Designing a minibinder for a Methylobacterium DUF6894 protein

The starting design is a 93-residue minibinder that lays a sheet of strands against its target, a DUF6894 domain-containing protein from Methylobacterium. Structures and outcomes here are computed rather than measured, each effect coming from a comparison of predicted interfaces.

Target sequence: MPRFFFDIHDGQFLPDTDGTECADLDAARREAMISLPEIARWIIPRDGDNQAFTVLVRDEGGTVVYTATLTFAGLRLDGAAVAEPSPAG

Starting design: DVVYRFENKNIELRGVKLGDYLLVGIELKDLSEERVKEIIEIILRKVKEWVKGDAKIELIVDGDVVFVDVFASSGKIKFSKESFEELVKEILN

This is the structural model for those sequences.
Amino acid sequence: MPRFFFDIHDGQFLPDTDGTECADLDAARREAMISLPEIARWIIPRDGDNQAFTVLVRDEGGTVVYTATLTFAGLRLDGAAVAEPSPAG
Amino acid sequence: DVVYRFENKNIELRGVKLGDYLLVGIELKDLSEERVKEIIEIILRKVKEWVKGDAKIELIVDGDVVFVDVFASSGKIKFSKESFEELVKEILN
């Protein structure tokens, strides 16, 4: 089975040195999709309102073949105003 | 790369490894302070057993939620289904 490397960026860079055998890129993608929300469940309450957690999936040749970022952006409102919804970019 | 889960009436335990990052989290319910301390010590010991070489290990305690995460900068993390099951057994006695 091919081997993929899951490098993590969360303010620091954490390269994956061992890698994981996955059936194909889609399997490696699903691993990231499952893992990121589980990690975020624990981290967001600790680290506050502004979080970004990025994984870069590399193949054996060192090429980044997939990336995913999970972001959380919280804002405390003081109750003074209700802003109009922003149009999607 | 894999998420493992265990739960009963008193605990909800999870382990997740992605690359050279490991997180072990637990929610605790209806347990004495002494029992909570024992569980935290078990988790820390098991996580340290799985880590070889240089790594940063953090323990976070926030109410009834506890987690340990590991950033292996030049080390190795030996974490598997069997590792997780062993942790569960030690927590349950």
């Amino acid at each position: 089975m091919p081997r993929f490397f899951f490098d993590i960026h969360d303010g620091q860079f954490l390269p994956d040195t061992d890698g994981t055998e996955c059936a194909d890129l889609d399997a490696a993608r699903r691993e990231a999709m499952i893992s990121l929300p589980e990690i975020a469940r624990w981290i967001i309450p600790r680290d506050g309102d502004n979080q970004a957690f990025t994984v870069l999936v590399r193949d054996e040749g060192g090429t980044v073949v997939y990336t995913a970022t999970l972001t959380f952006a919280g804002l405390r409102l003081d109750g003074a105003a209700v802003a109009e919804p922003s149009p999607a970019g | 790369d894999v998420v493992y889960r265990f739960e009963n009436k008193n605990i909800e335990l999870r382990g997740v490894k992605l690359g050279d990052y490991l997180l072990v989290g637990i929610e605790l319910k209806d347990l004495s302070e002494e029992r909570v301390k024992e569980i935290i010590e078990i988790i820390l010991r098991k996580v340290k057993e799985w880590v070889k070489g240089d790594a940063k290990i953090e323990l976070i305690v926030d109410g009834d939620v506890v987690f340990v995460d590991v950033f292996a900068s030049s080390g190795k993390i030996k974490f598997s289904k069997e590792s997780f099951e062993e942790l569960v057994k030690e927590i349950l006695n």

The binder's Val16, Leu18 and Tyr21 gather around target Ile39, while its Leu23, Val65 and Phe67 cover target Trp42. Salt bridges reach the target's Asp18, Glu38, Arg41 and Arg46. Each round makes replacements in the working design, the best binder so far.

Round 1 pairs p.Leu18Phe with p.Asp20His. Leu18 fills a hydrophobic patch around target Phe6, Ile8 and Ile39, and Asp20 meets target Asp16 and Thr17. The modelled interaction gets weaker. No reliable pose emerges, possibly because the ring fits the patch poorly, though either replacement could be responsible.

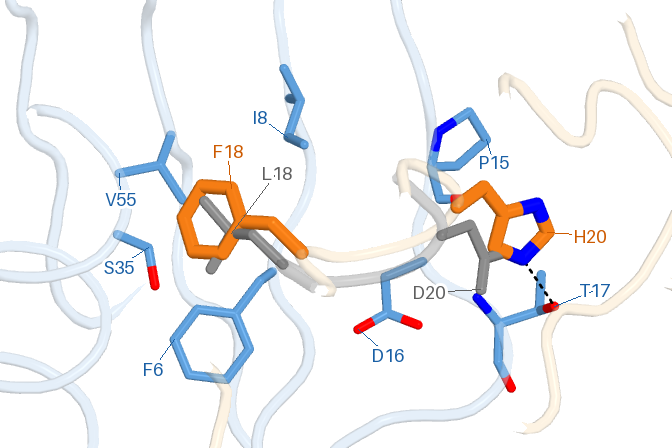
Binder p.Leu18Phe and p.Asp20His near target Phe6, Ile8 and Asp16, with old side chains gray, new ones orange and target residues blue. Only one of the repeated predictions is pictured each time, with dashes for its possible hydrogen bonds; the text follows the consensus of the predictions, so the two can differ.

Round 2 tries p.Asp1Thr and p.Gly19Lys. Asp1 has no steady partner, and Gly19 grazes target Phe6 and Asp16. The pair weakens the predicted interaction and leaves the binder's placement uncertain. Lysine may crowd the binder's loop.

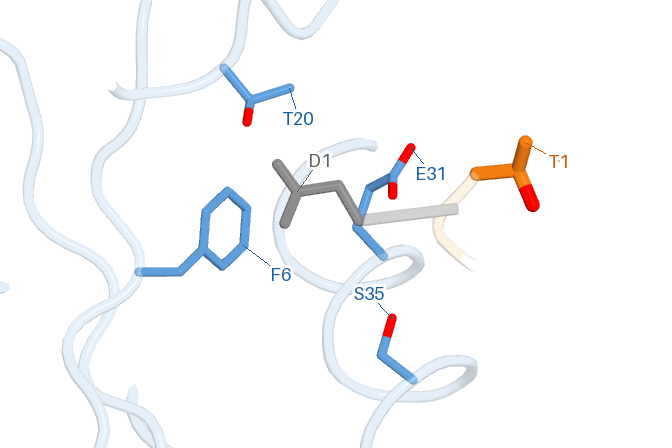
Binder p.Asp1Thr, overlaid on the earlier pose, near target Glu31 and Ser35.

Round 3 combines p.Gly25Met, at the edge of target Trp42, with p.Asp69Tyr, where the aspartate pairs with target Arg46. Predicted binding weakens, and the new contacts cannot be trusted. Giving up the salt bridge is one plausible cost.

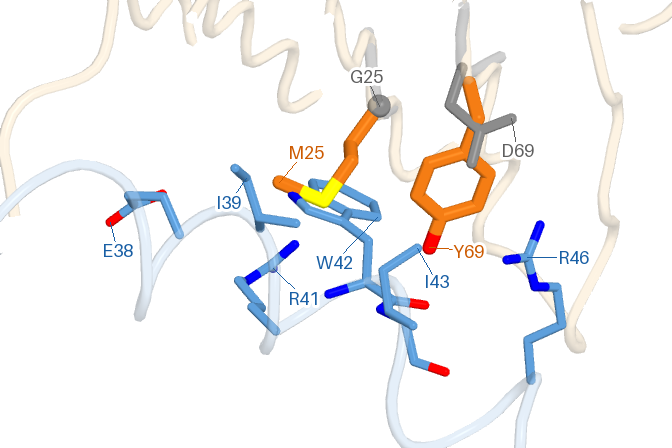
Binder p.Gly25Met and p.Asp69Tyr, overlaid on the earlier pose, near target Trp42 and Arg46.

Round 4 makes p.Leu18Val and p.Tyr21Phe, at two residues touching target Ile8 and Ile39. The computed interaction is weaker, with no dependable pose. Both replacements trim a side chain, perhaps leaving the patch underfilled.

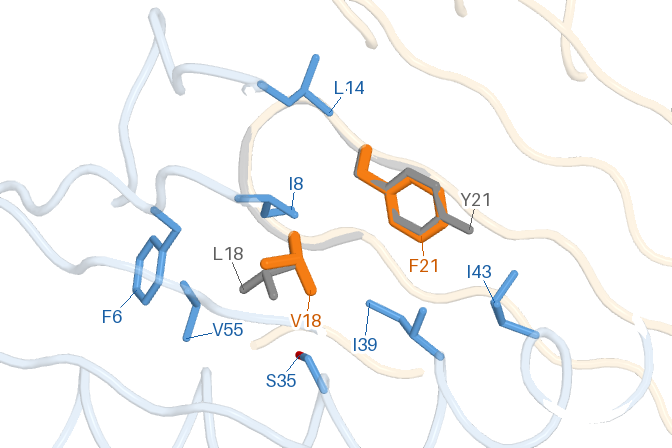
Binder p.Leu18Val and p.Tyr21Phe, overlaid on the earlier pose, near target Ile8 and Ile39.

Round 5 brings p.Leu18Glu to that patch, along with p.Leu23Tyr, where leucine rests on target Trp42 and Ile43. Modelled binding loses strength. The pose is unresolved, but burying a charge among hydrophobic residues would probably be costly.

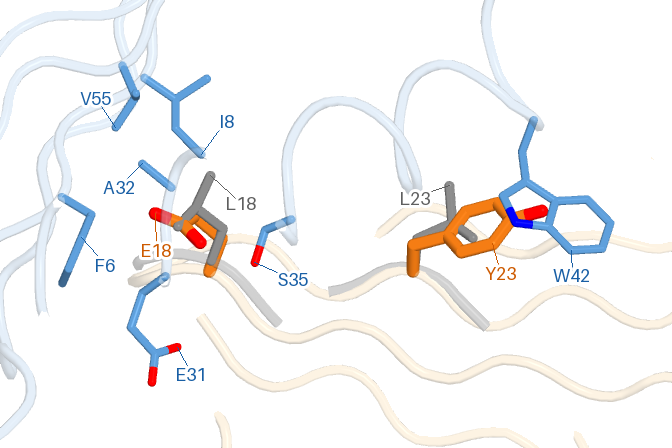
Binder p.Leu18Glu and p.Leu23Tyr, overlaid on the earlier pose, near target Phe6, Ile8 and Trp42.

Round 6 tests p.Gly19Met alone, at the loop glycine beside target Phe6 and Asp16. The modelled interaction weakens and the pose becomes doubtful. The loop may need glycine's small size or backbone freedom.

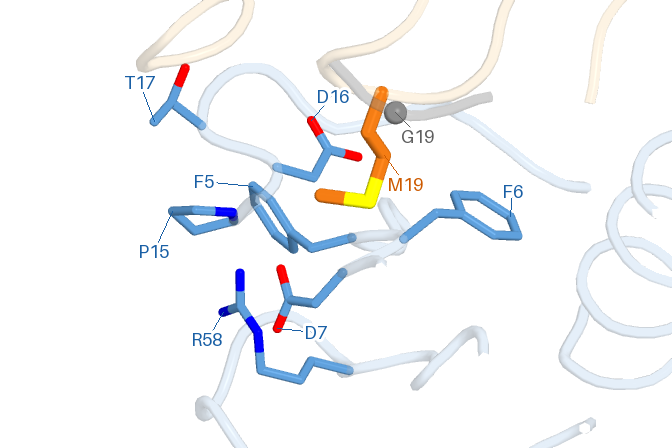
Binder p.Gly19Met, overlaid on the earlier pose, near target Phe6 and Asp16.

Round 7 puts p.Gly19Ile at the same light contact. Predicted binding is again weaker, without a settled pose. Branched and unbranched side chains fare alike, suggesting that losing glycine is the problem.

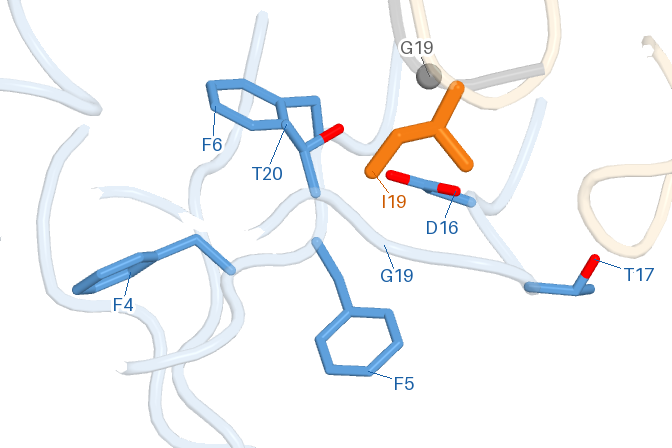
Binder p.Gly19Ile, overlaid on the earlier pose, near target Phe6, Asp16 and Thr17.

Round 8 joins p.Leu23Met to p.Lys56His. Leu23 lies against target Trp42 and Ile43, while Lys56 just reaches target Gln12. The result is a weaker computed interaction of uncertain geometry. Flexible methionine may pack less snugly than leucine.

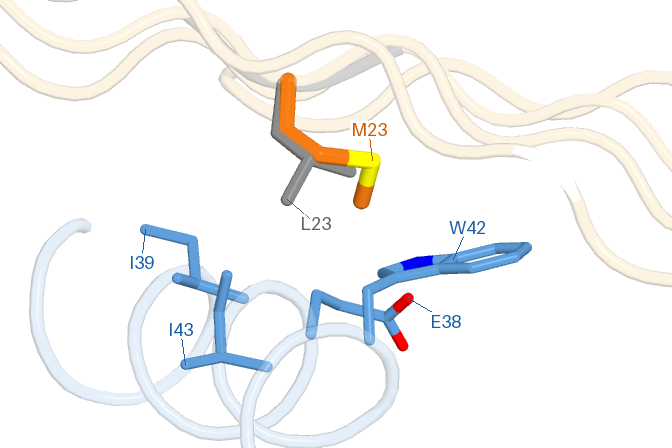
Binder p.Leu23Met, overlaid on the earlier pose, near target Trp42 and Ile43.

Round 9 changes two residues touching target Trp42, through p.Leu23Glu and p.Val65Met. The predicted interaction weakens, so the start remains the working design. No convincing pose appears, and glutamate probably suits this nonpolar surface badly.

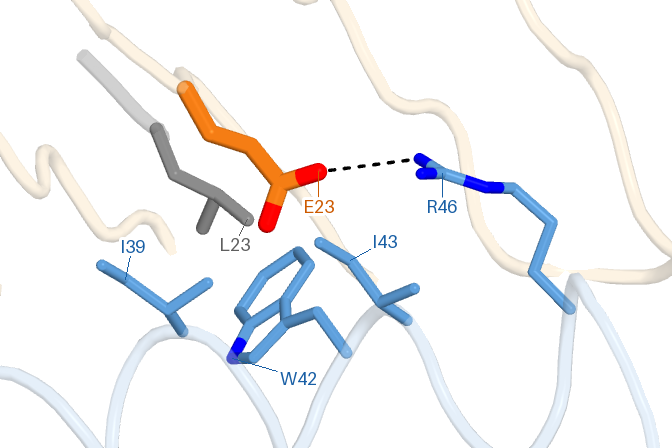
Binder p.Leu23Glu near target Ile39, Trp42 and Ile43.

Round 10 makes p.Phe71Lys, on the binder's fifth strand, where phenylalanine leans on target Leu14. The modelled interaction gets much stronger, and the replacement is kept. Lysine still touches Leu14 and adds a salt bridge to target Asp10. It likely suits this spot because its hydrocarbon stem preserves packing while its charged tip reaches the acid.

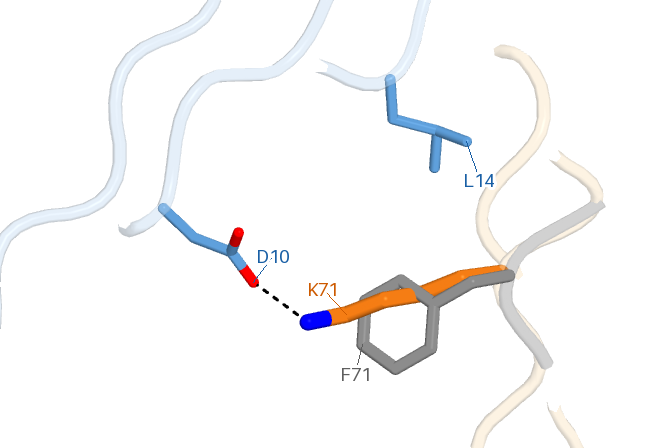
Binder p.Phe71Lys near target Asp10 and Leu14.

Round 11 combines p.Asp20Asn with p.Ala72Leu. Asp20 touches target Leu14, hydrogen-bonds to target Thr17 and sits near the like charge of target Asp16; Ala72 only brushes Leu14. Predicted binding strengthens, and both replacements join the working design. Asn20 keeps contact with Leu14 and Thr17 and gains a hydrogen bond to the backbone of target Pro15, while Leu72 stays marginal. Relief of charge repulsion is a likely reason, although neither replacement is tested alone.

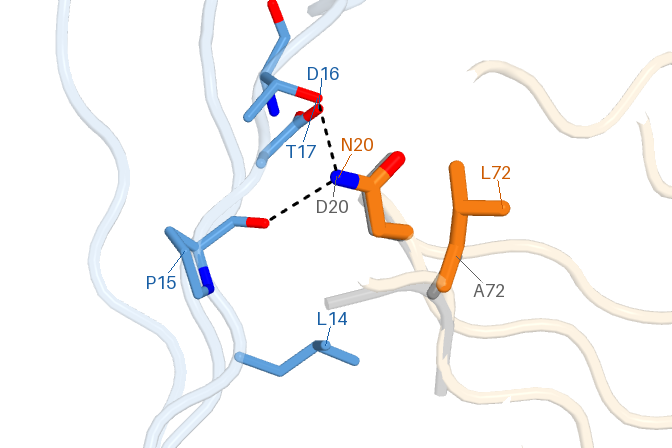
Binder p.Asp20Asn and p.Ala72Leu near target Leu14, Pro15, Asp16 and Thr17.

Round 12 tries p.Leu18Asn and p.Glu27Ile. Leu18 occupies the hydrophobic patch, and Glu27 pairs with target Arg41 while touching target Trp42. The computed interaction becomes far weaker, with no credible pose. A polar group in the patch and a missing salt bridge could both contribute.

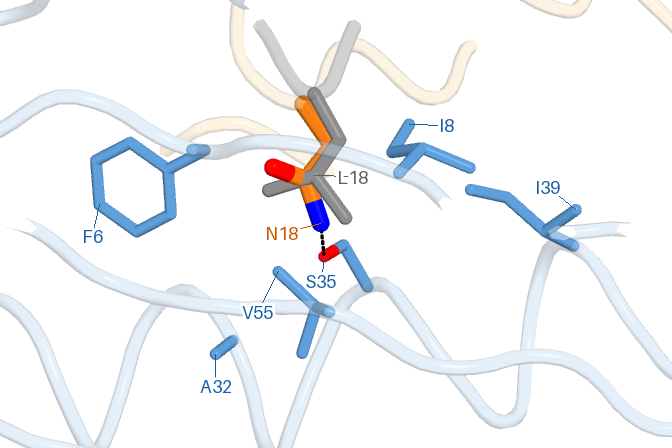
Binder p.Leu18Asn near target Phe6, Ile8 and Ile39.

Round 13 makes p.Val16Gln and p.Leu18Trp, at second-strand neighbours that share target Ser35 and Ile39. Modelled binding weakens sharply, and the binder cannot be placed reliably. Glutamine may be too polar here, or tryptophan too large.

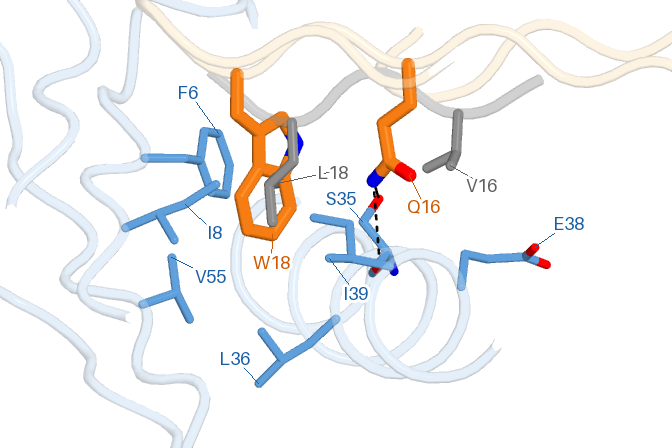
Binder p.Val16Gln and p.Leu18Trp near target Phe6, Ser35 and Ile39.

Round 14 pairs p.Asp1Tyr, at the binder's unengaged tip, with p.Asn20Thr, where asparagine meets target Leu14, Pro15 and Thr17. A much weaker predicted interaction follows. Tyr1 gains contacts along the target helix from Glu31 to Glu38, but the binder's Val2 and Val3 lose theirs. The threonine keeps the hydrogen bond to Pro15 while giving up the one to Thr17 and the Leu14 contact. Either set of losses might outweigh the gains.

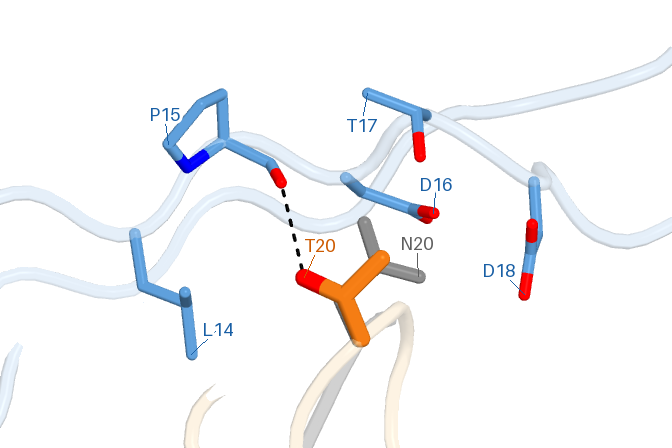
Binder p.Asn20Thr near target Leu14, Pro15 and Thr17.

Round 15 introduces p.Tyr21Ile and p.Ile60Val. Tyr21 spans target Ile8, Leu14 and Ile39, and Ile60 lies against target Arg46. The modelled interaction comes out weaker. Val60 still meets Arg46, but Ile21 no longer reaches Ile39, and the binder's Asn20 loses its hydrogen bond to target Thr17. Tyrosine's longer reach may help hold this region together.

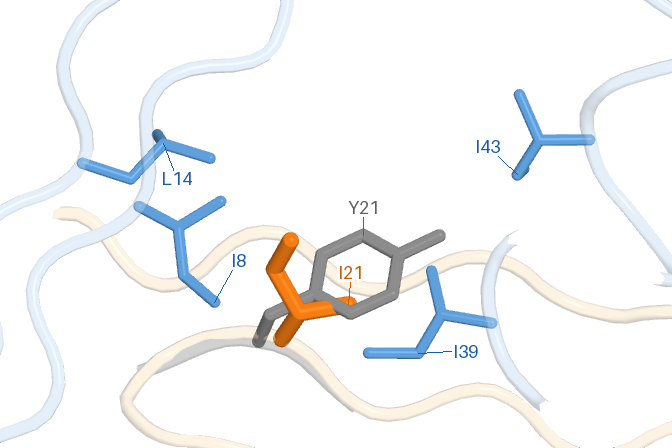
Binder p.Tyr21Ile near target Ile8, Leu14 and Ile39.

Round 16 tests p.Gly25Tyr with p.Phe67Asn. Gly25 skims target Trp42, while Phe67 covers target Trp42, Ile43 and Arg46. Predicted binding is greatly weakened. Asn67 retains only Trp42, Tyr25 hardly reaches target Arg41, and the binder's Arg14 and Glu27 come off Trp42. Disrupted packing around that tryptophan is the likely cause.

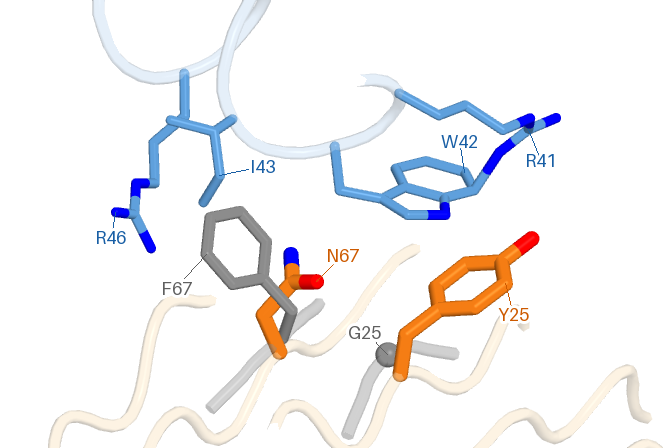
Binder p.Gly25Tyr and p.Phe67Asn near target Arg41, Trp42, Ile43 and Arg46.

Round 17 makes p.Ile26Ala, at a residue in glancing contact with target Trp42. The computed interaction is essentially unchanged, and the working design keeps isoleucine. Alanine touches just as lightly, suggesting this side chain adds little to the interface.

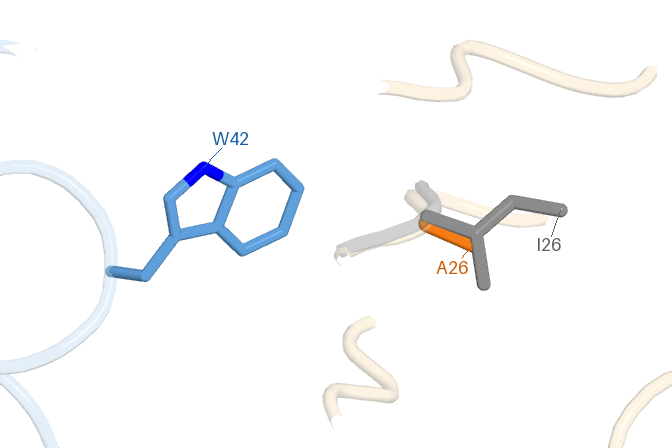
Binder p.Ile26Ala near target Trp42.

Round 18 combines p.Asp1Ser and p.Ile60Ser. Asp1 still lacks a stable contact, and Ile60 rests on target Arg46. The modelled interaction gets stronger, and both replacements are kept. Ser1 settles against target Glu31, Ser60 hydrogen-bonds to Arg46, and the binder's Arg14 regains a salt bridge with target Glu38. Removing an acid near Glu31 and giving Arg46 a polar partner could each help, but their shares cannot be separated.

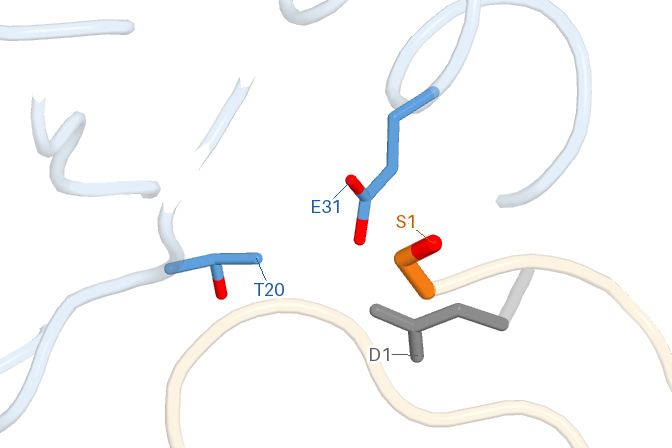
Binder p.Asp1Ser near target Thr20 and Glu31.

The best design of the series carries p.Asp1Ser, p.Asp20Asn, p.Ile60Ser, p.Phe71Lys and p.Ala72Leu. Its interface is confidently predicted, and its modelled interaction is much stronger than the starting design's.

Final design: SVVYRFENKNIELRGVKLGNYLLVGIELKDLSEERVKEIIEIILRKVKEWVKGDAKIELSVDGDVVFVDVKLSSGKIKFSKESFEELVKEILN

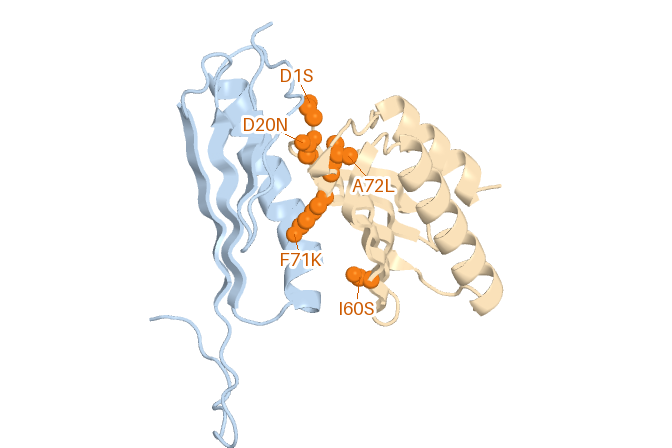
The final complex, with the target pale blue, the binder pale orange and side chains that differ from the start as orange spheres.

Against this target, the predictions favor a closely fitted hydrophobic centre. Binder Val16, Leu18 and Tyr21 cover the patch formed by target Phe6, Ile8 and Ile39, and binder Leu23, Val65 and Phe67 surround target Trp42. Every variant that reshapes these side chains or makes them polar fares worse, though each carries two replacements. Glycine is preferred at binder position 19 and, less certainly, at 25.

Around that centre, the predictions favor complementary polar groups. The clearest case is lysine at binder position 71, facing target Asp10. Paired replacements support asparagine at 20 and serines at 1 and 60, while the binder's acids at 27, 58 and 69 answer target Arg41 and Arg46. The models argue against charge in the hydrophobic centre, bulk at the two glycines and, more tentatively, acids beside target Asp16 or Glu31.